Engineer: Which surface does this nanobody cover on its target, a VCBS domain-containing protein from Pseudomonadota?

Target: TNVVGVAKGTVPTGQNVTGNVNTAVNGEYGKIVLKADGSYTYELNNNDPRVNALLDGQQLKDTFTYTIRDADGDVSTTTITVTINGHTDGVPGVTVPDANG

Starting nanobody: QVKLEESGGGLVQAGGSLRLSCAASGRTASDYNMGWFRQTPGKERELVAAISPDGRMTHYADSVKGRFTISRDNAKSTVYLQMNSLKPEDTAVYYCAAWSLDDPSLYWGPGTQVTVSS

Predicted structure:
């Protein structure tokens, strides 16, 4: 099972995404690198005023769509949502839930 | 869709006070986080203070804590920055900003100059 596509945001139901695997994909508040094996990193853009000013207890959400393909060639497309949390007197932290499923 | 207009800037002696106002027009300004940023020539805008839509949460840059107070009056669609004990290093263009958590909207005012003389 491999990730075969990653894109910013959501896509219409039934559509798949291809490409951008192992490559930085810009989201709304940072960028993601999603690897073929499903592992990923997210780099927050601390220069974004909305990120910089995030208040304690507030959250921002950055959503990406990805497609996986299994050994039989069957594809599944879903989303991953990165949650950015505000910190009192500190840099906002990133909390990433598991992919829906 | 949100227009911001700052006022209240000017020249003040060190130790003095100024109150900045930011009038918001357009739809539903009361649904936005609002705040103040400042910029000196050659530097990026830096956060000064932020306030939540209901006014219950605030945040201040360390450099202004205890001297500046942010507040809002949602009935007047206006955000204020009370600046006390001003220092020459507070000299900057001050920008009002409004942004949402639920969409990528980010709005800026044109800025107002604050100059603090020693």
């Amino acid at each position: 099972t491999n990730v075969v596509g990653v894109a910013k945001g959501t896509v219409p139901t039934g559509q798949n995404v291809t490409g951008n695997v192992n490559t930085a994909v810009n989201g709304e508040y940072g960028k993601i690198v999603l690897k073929a094996d499903g592992s990923y990193t997210y780099e927050l853009n601390n220069n974004d005023p909305r990120v910089n000013a995030l208040l304690d207890g507030q959250q921002l959400k950055d959503t990406f769509t990805y497609t996986i393909r299994d050994a039989d060639g069957d594809v599944s497309t879903t989303t991953i949502t990165v949650t950015i949390n505000g910190h009192t007197d500190g840099v906002p932290g990133v909390t990433v839930p598991d992919a829906n499923g | 869709q949100v227009k911001l207009e700052e006022s209240g800037g000017g020249l003040v002696q060190a130790g003095g006070s100024l109150r900045l106002s930011c009038a918001a027009s357009g739809r539903t300004a009361s649904d936005y986080n609002m705040g103040w940023f400042r910029q000196t020539p050659g530097k990026e805008r830096e956060l000064v203070a932020a306030i939540s839509p209901d006014g219950r949460m605030t945040h201040y840059a360390d450099s202004v804590k205890g001297r500046f107070t942010i507040s809002r009056d949602n009935a007047k669609s206006t955000v204020y920055l009370q600046m006390n004990s001003l220092k020459p290093e507070d000299t900057a263009v001050y920008y009002c900003a409004a942004w949402s958590l639920d969409d990528p909207s980010l709005y800026w005012g044109p800025g107002t100059q604050v100059t603090v003389s020693s």

Analyst: It covers a helical patch bearing Pro49, Arg50, Asn52 and Ala53, the following loop with Leu55, Asp56 and Gln58, and nearby Leu60 and Glu28. Numbering is sequential along each chain, with no antibody scheme. All structures and outcomes here are model predictions, so experiments might disagree.

Engineer: With the starting design as the reference, what does L101Q do?

Analyst: Predicted affinity decreases. The binder's Leu101, in CDR3, rests against the target's Gln58 and Leu60, while the glutamine variant has no reliable pose. A polar amide probably suits that spot less than leucine does.

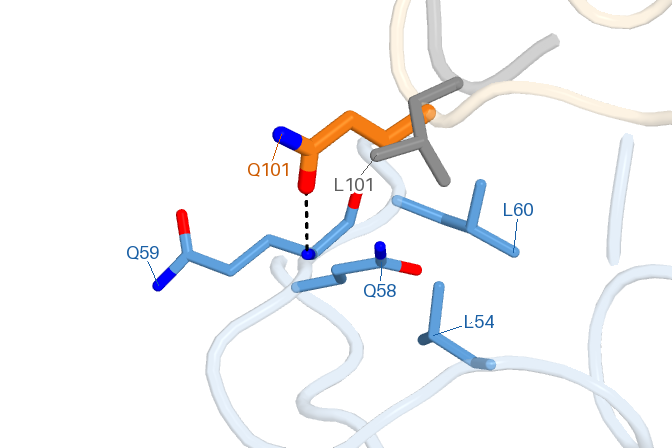
L101Q near the target's Gln58 and Leu60, with the old side chain gray, the new one orange and target residues blue. Only one of the repeated predictions is pictured each time, with dashes for its possible hydrogen bonds; the discussion ignores those that don't recur across predictions.

Engineer: And W99S, also in CDR3?

Analyst: The modelled interface deteriorates. Tryptophan lies against the target's Arg50 and Ala53, a surface serine is presumably too small to cover. The variant's placement is uncertain.

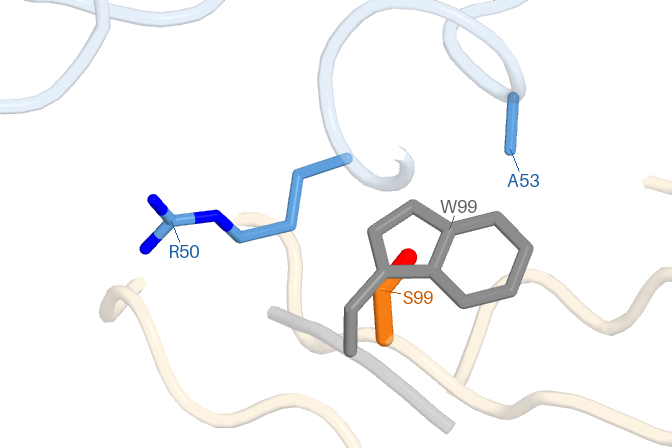
W99S beside the target's Arg50 and Ala53.

Engineer: What about A50K, H59L and L106Y together?

Analyst: That is a far poorer predicted binder, with no dependable pose. In CDR2, Ala50 grazes the target's Ala53 and Leu55, and His59 its Leu55 and Asp89. In CDR3, Leu106 sits against the target's Pro49 and Arg50. Lysine or tyrosine could crowd the interface, but no edit can be singled out.

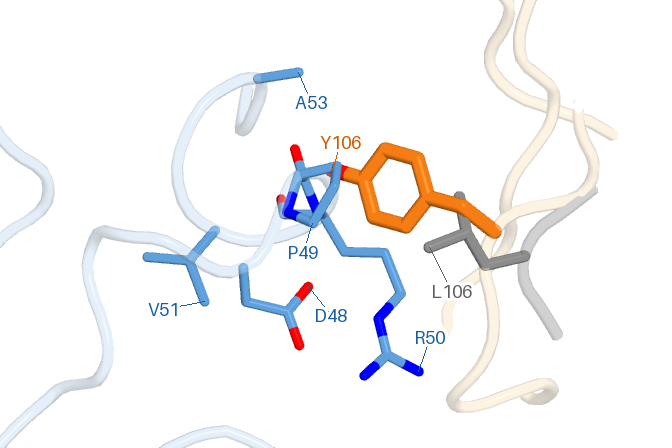
L106Y near the target's Pro49 and Arg50, overlaid on the earlier design's pose.

Engineer: How do H59N, P104W and S105E fare?

Analyst: The calculation disfavors them. The binder's Pro104 meets the target's Glu28 and hydrogen-bonds through its backbone to Arg50, which the binder's Ser105 brushes. Replacing a rigid proline may reshape CDR3, but with three edits and no trustworthy pose, the cause stays open.

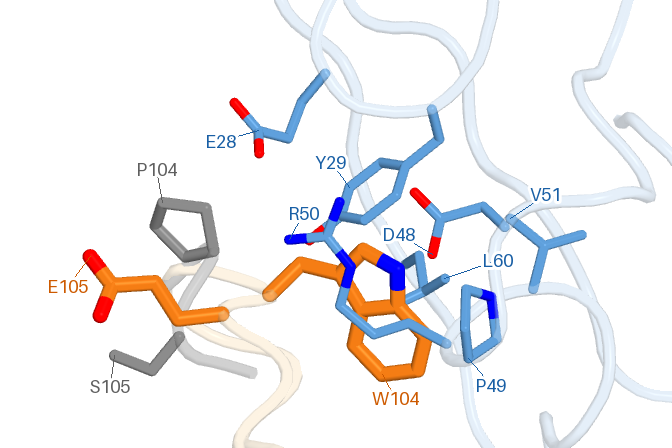
P104W and S105E near the target's Glu28 and Arg50, overlaid on the earlier design's pose.

Engineer: What happens with S52V?

Analyst: It gives a poorer predicted binder. Ser52 in CDR2 only skims the target's Leu55 and Gln58, and the valine variant cannot be placed with confidence. Serine's small size or hydroxyl may help the loop itself.

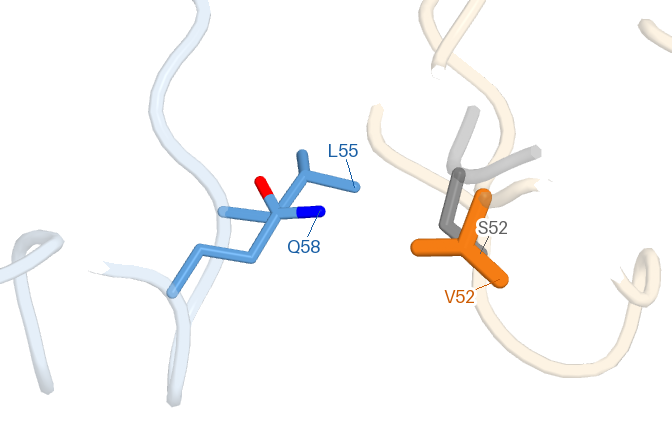
S52V with the target's Leu55 and Gln58.

Engineer: And N33E, in CDR1?

Analyst: The modelled interface improves, making this the reference. Glutamate keeps asparagine's hydrogen bond to the target's Gln58, and the binder's His59 now settles against the target's Leu55. The longer side chain may make that bond from a more comfortable distance.

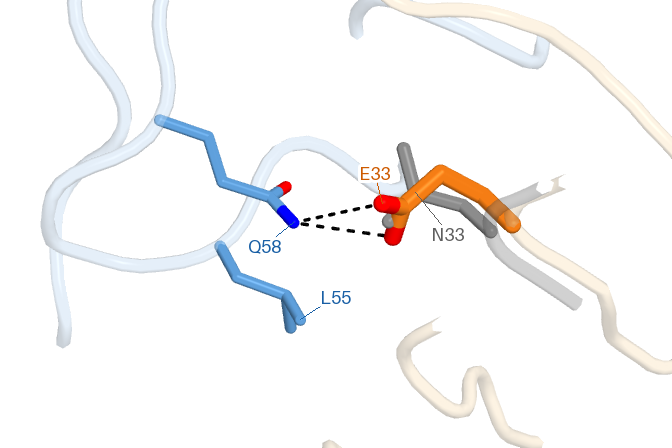
N33E with the target's Gln58 and Leu55.

Engineer: On that background, what does L101Y do?

Analyst: Predicted affinity decreases sharply. Leucine's fit against the target's Gln58 and Leu60 gives way to an unresolved pose. Tyrosine offers hydrophobic surface too, but its long, flat shape may not fit.

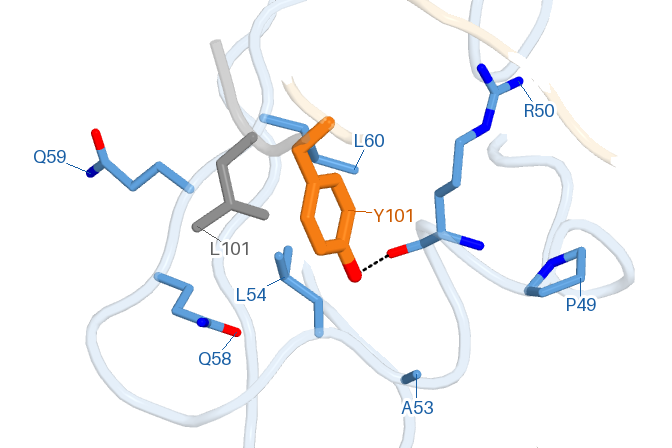
L101Y among target residues including Leu54, Gln58 and Leu60.

Engineer: And L101E?

Analyst: It is strongly disfavored by the calculation, with no credible placement. Putting a charge where leucine meets the target's Gln58 and Leu60 would likely cost hydration without a compensating partner.

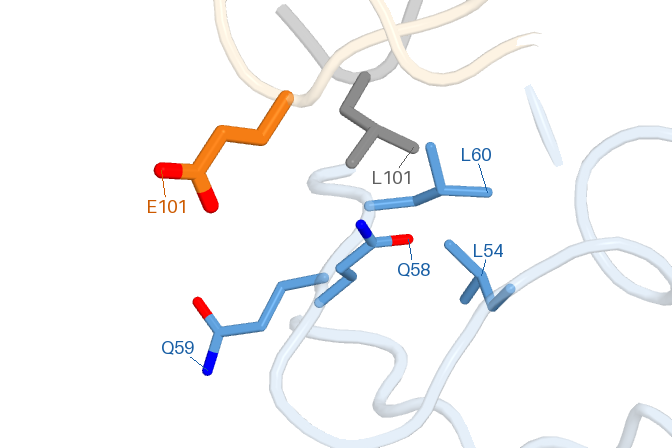
L101E near the target's Gln58 and Leu60.

Engineer: What about T58G in CDR2?

Analyst: Predicted affinity is essentially unchanged, and the reference stays. The binder's Thr58 has only a glancing contact with the target's Leu55, and glycine has no consistent one, so this side chain seems to contribute little.

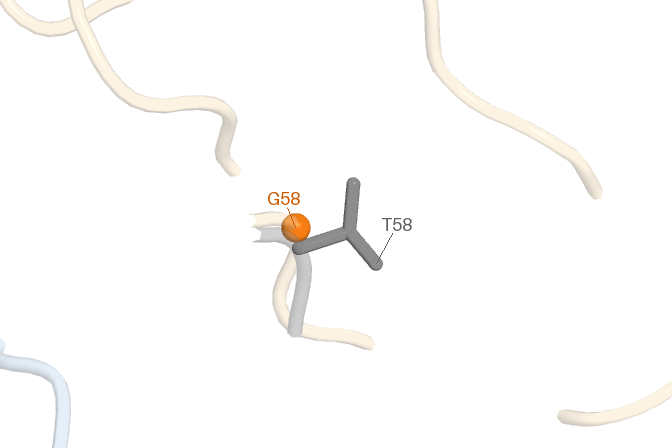
T58G, with no target residue close enough to draw.

Engineer: How does L106Q fare?

Analyst: The modelled interface deteriorates badly, leaving no reliable pose. The binder's Leu106 lies against the target's Pro49 and Arg50. A proline ring and an arginine's hydrocarbon stem plausibly suit leucine better than an amide.

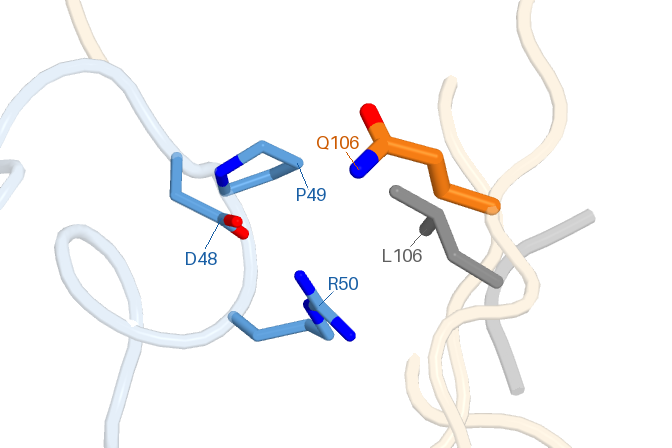
L106Q beside the target's Pro49 and Arg50.

Engineer: What of E33W, L101F and S105H together?

Analyst: They make a much poorer predicted binder, whose pose is uncertain. Tryptophan removes the carboxylate that bonds to the target's Gln58, phenylalanine replaces the leucine against its Leu60, and histidine adds bulk near its Arg50. Their separate effects are unknown.

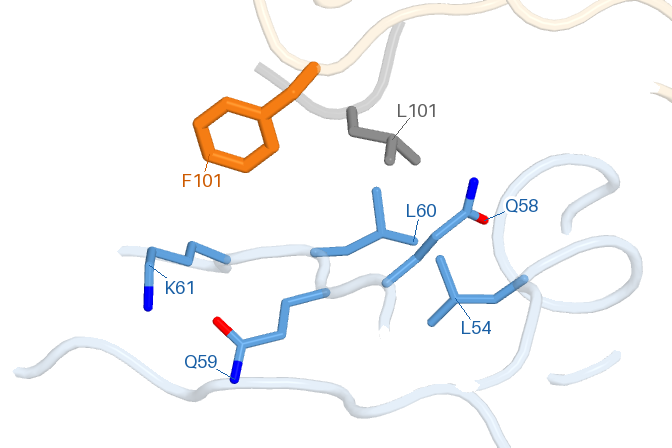
L101F near the target's Gln58 and Leu60, overlaid on the earlier design's pose.

Engineer: And L101P?

Analyst: Predicted affinity decreases steeply, and no convincing pose emerges. Proline constrains the backbone and probably cannot match leucine's reach to the target's Gln58 and Leu60. Taken with the other replacements here, this suggests that shape matters alongside hydrophobicity.

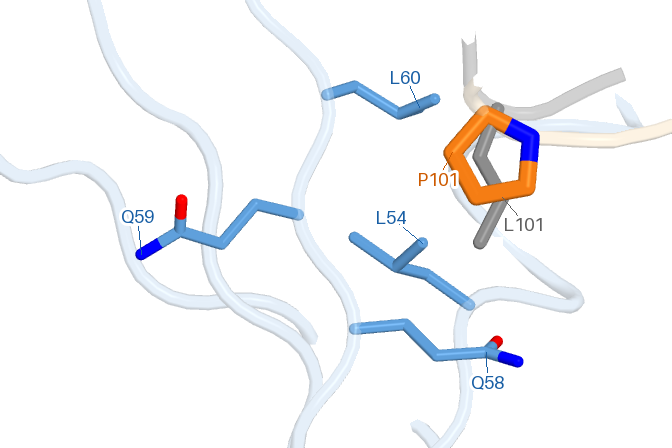
L101P near the target's Gln58 and Leu60.

Engineer: What does D103T do in CDR3?

Analyst: The calculation favors it, and it becomes the reference. Aspartate grazes the target's Tyr29, whereas threonine has no persistent target contact, and the binder's Pro104 loses its backbone hydrogen bond to the target's Arg50. These contacts don't explain the gain. Shedding a negative charge might help.

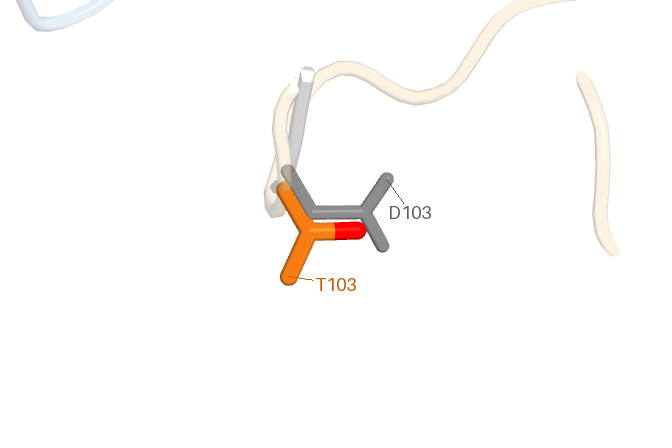
D103T, with no target residue near enough to show.

Engineer: And S52P?

Analyst: The modelled interface deteriorates. In this reference, the binder's Ser52 has no stable target contact. Proline brushes the target's Leu55 and Gln58, but the binder's Met57 loses its contact with Leu55. As with valine, replacing serine may disturb CDR2.

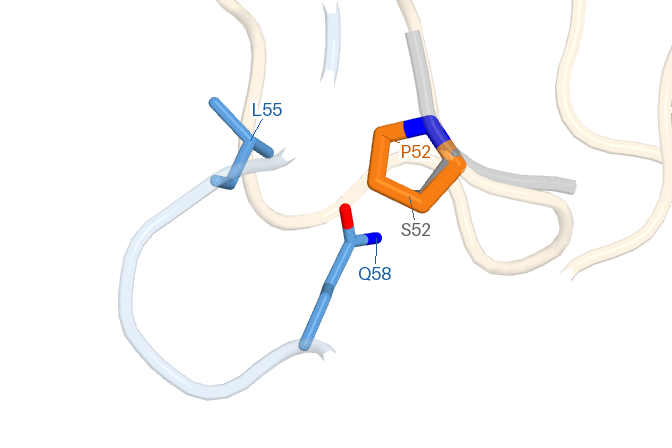
S52P with the target's Leu55 and Gln58.

Engineer: What about E33Q?

Analyst: It is about as good a predicted binder, so the reference keeps glutamate. Both residues hydrogen-bond to the target's Gln58, suggesting that length and a polar tip matter more than charge.

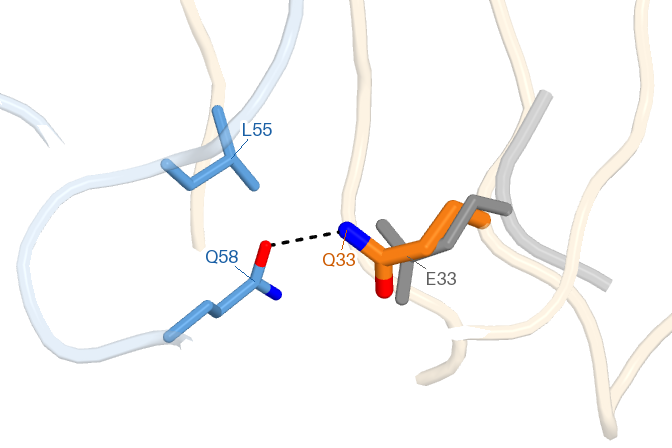
E33Q with the target's Gln58 and Leu55.

Engineer: How do H59Q, W99F and T103Y fare together?

Analyst: Predicted affinity increases, and all three enter the reference. Gln59 keeps histidine's contact with the target's Leu55, Phe99 covers its Arg50 and Ala53 as tryptophan does, and Tyr103, like threonine, makes no lasting target contact. The binder's Ala50 now nestles against the target's Ala53. The fit may be closer, but no single edit can take the credit.

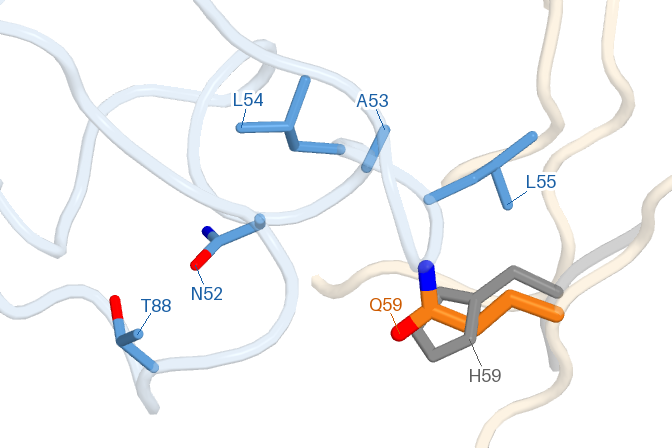
H59Q near the target's Ala53 and Leu55.

Engineer: And A50Y?

Analyst: The modelled interface deteriorates markedly. Tyrosine keeps alanine's contact with the target's Ala53, reaches its Leu55 and hydrogen-bonds to its Gln58. The binder's Glu44 and Leu101 also gain contacts with the target's Asn47 and Leu54, respectively. However, the binder's Glu33 loses its bond to Gln58. The bulky ring may displace that partner and shift the fit, outweighing the added contacts.

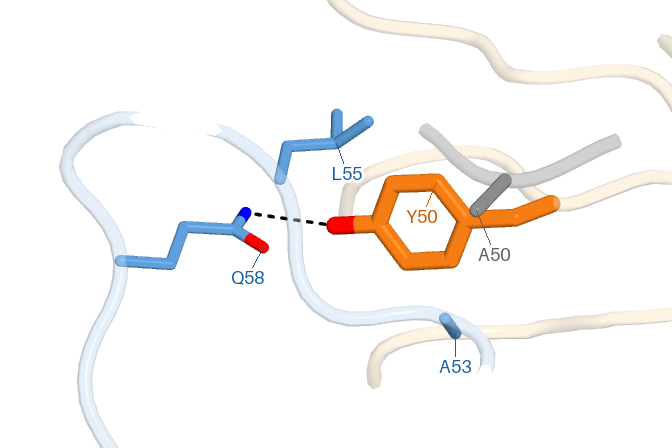
A50Y with the target's Ala53, Leu55 and Gln58.

Engineer: Which design comes out best overall?

Analyst: The one carrying N33E, H59Q, W99F and D103Y relative to the start. It is a far better predicted binder, though its modelled interface is only moderately certain.

Final nanobody: QVKLEESGGGLVQAGGSLRLSCAASGRTASDYEMGWFRQTPGKERELVAAISPDGRMTQYADSVKGRFTISRDNAKSTVYLQMNSLKPEDTAVYYCAAFSLDYPSLYWGPGTQVTVSS

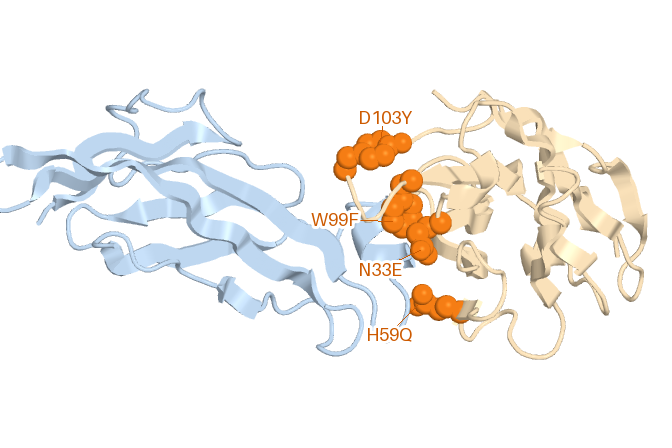
The final complex, with the target pale blue, the binder pale orange and side chains that differ from the start as orange spheres.

Engineer: So what does this target want from a binder?

Analyst: The predictions favor nonpolar cover for its helical patch. That comes from an aromatic residue at binder position 99 against Arg50 and Ala53, leucine at 106 against Pro49 and Arg50, and the framework's Phe37, Leu47 and Trp108. The binder's Pro104 meets the target's Glu28, and its Ser105 backbone bonds to the target's Arg50.

At the target's Gln58, they favor leucine at binder position 101 and a hydrogen bond from glutamate or glutamine at 33, while the binder's Met57 and Gln59 cover the target's Leu55. Small residues appear to suit binder positions 50 and 52, specifically alanine and serine, and neutral residues fare better than aspartate at 103.

The predictions disfavor every tested replacement of the binder's Leu101, serine at 99, glutamine at 106, valine or proline at 52, and bulk at 50, even when it adds contacts.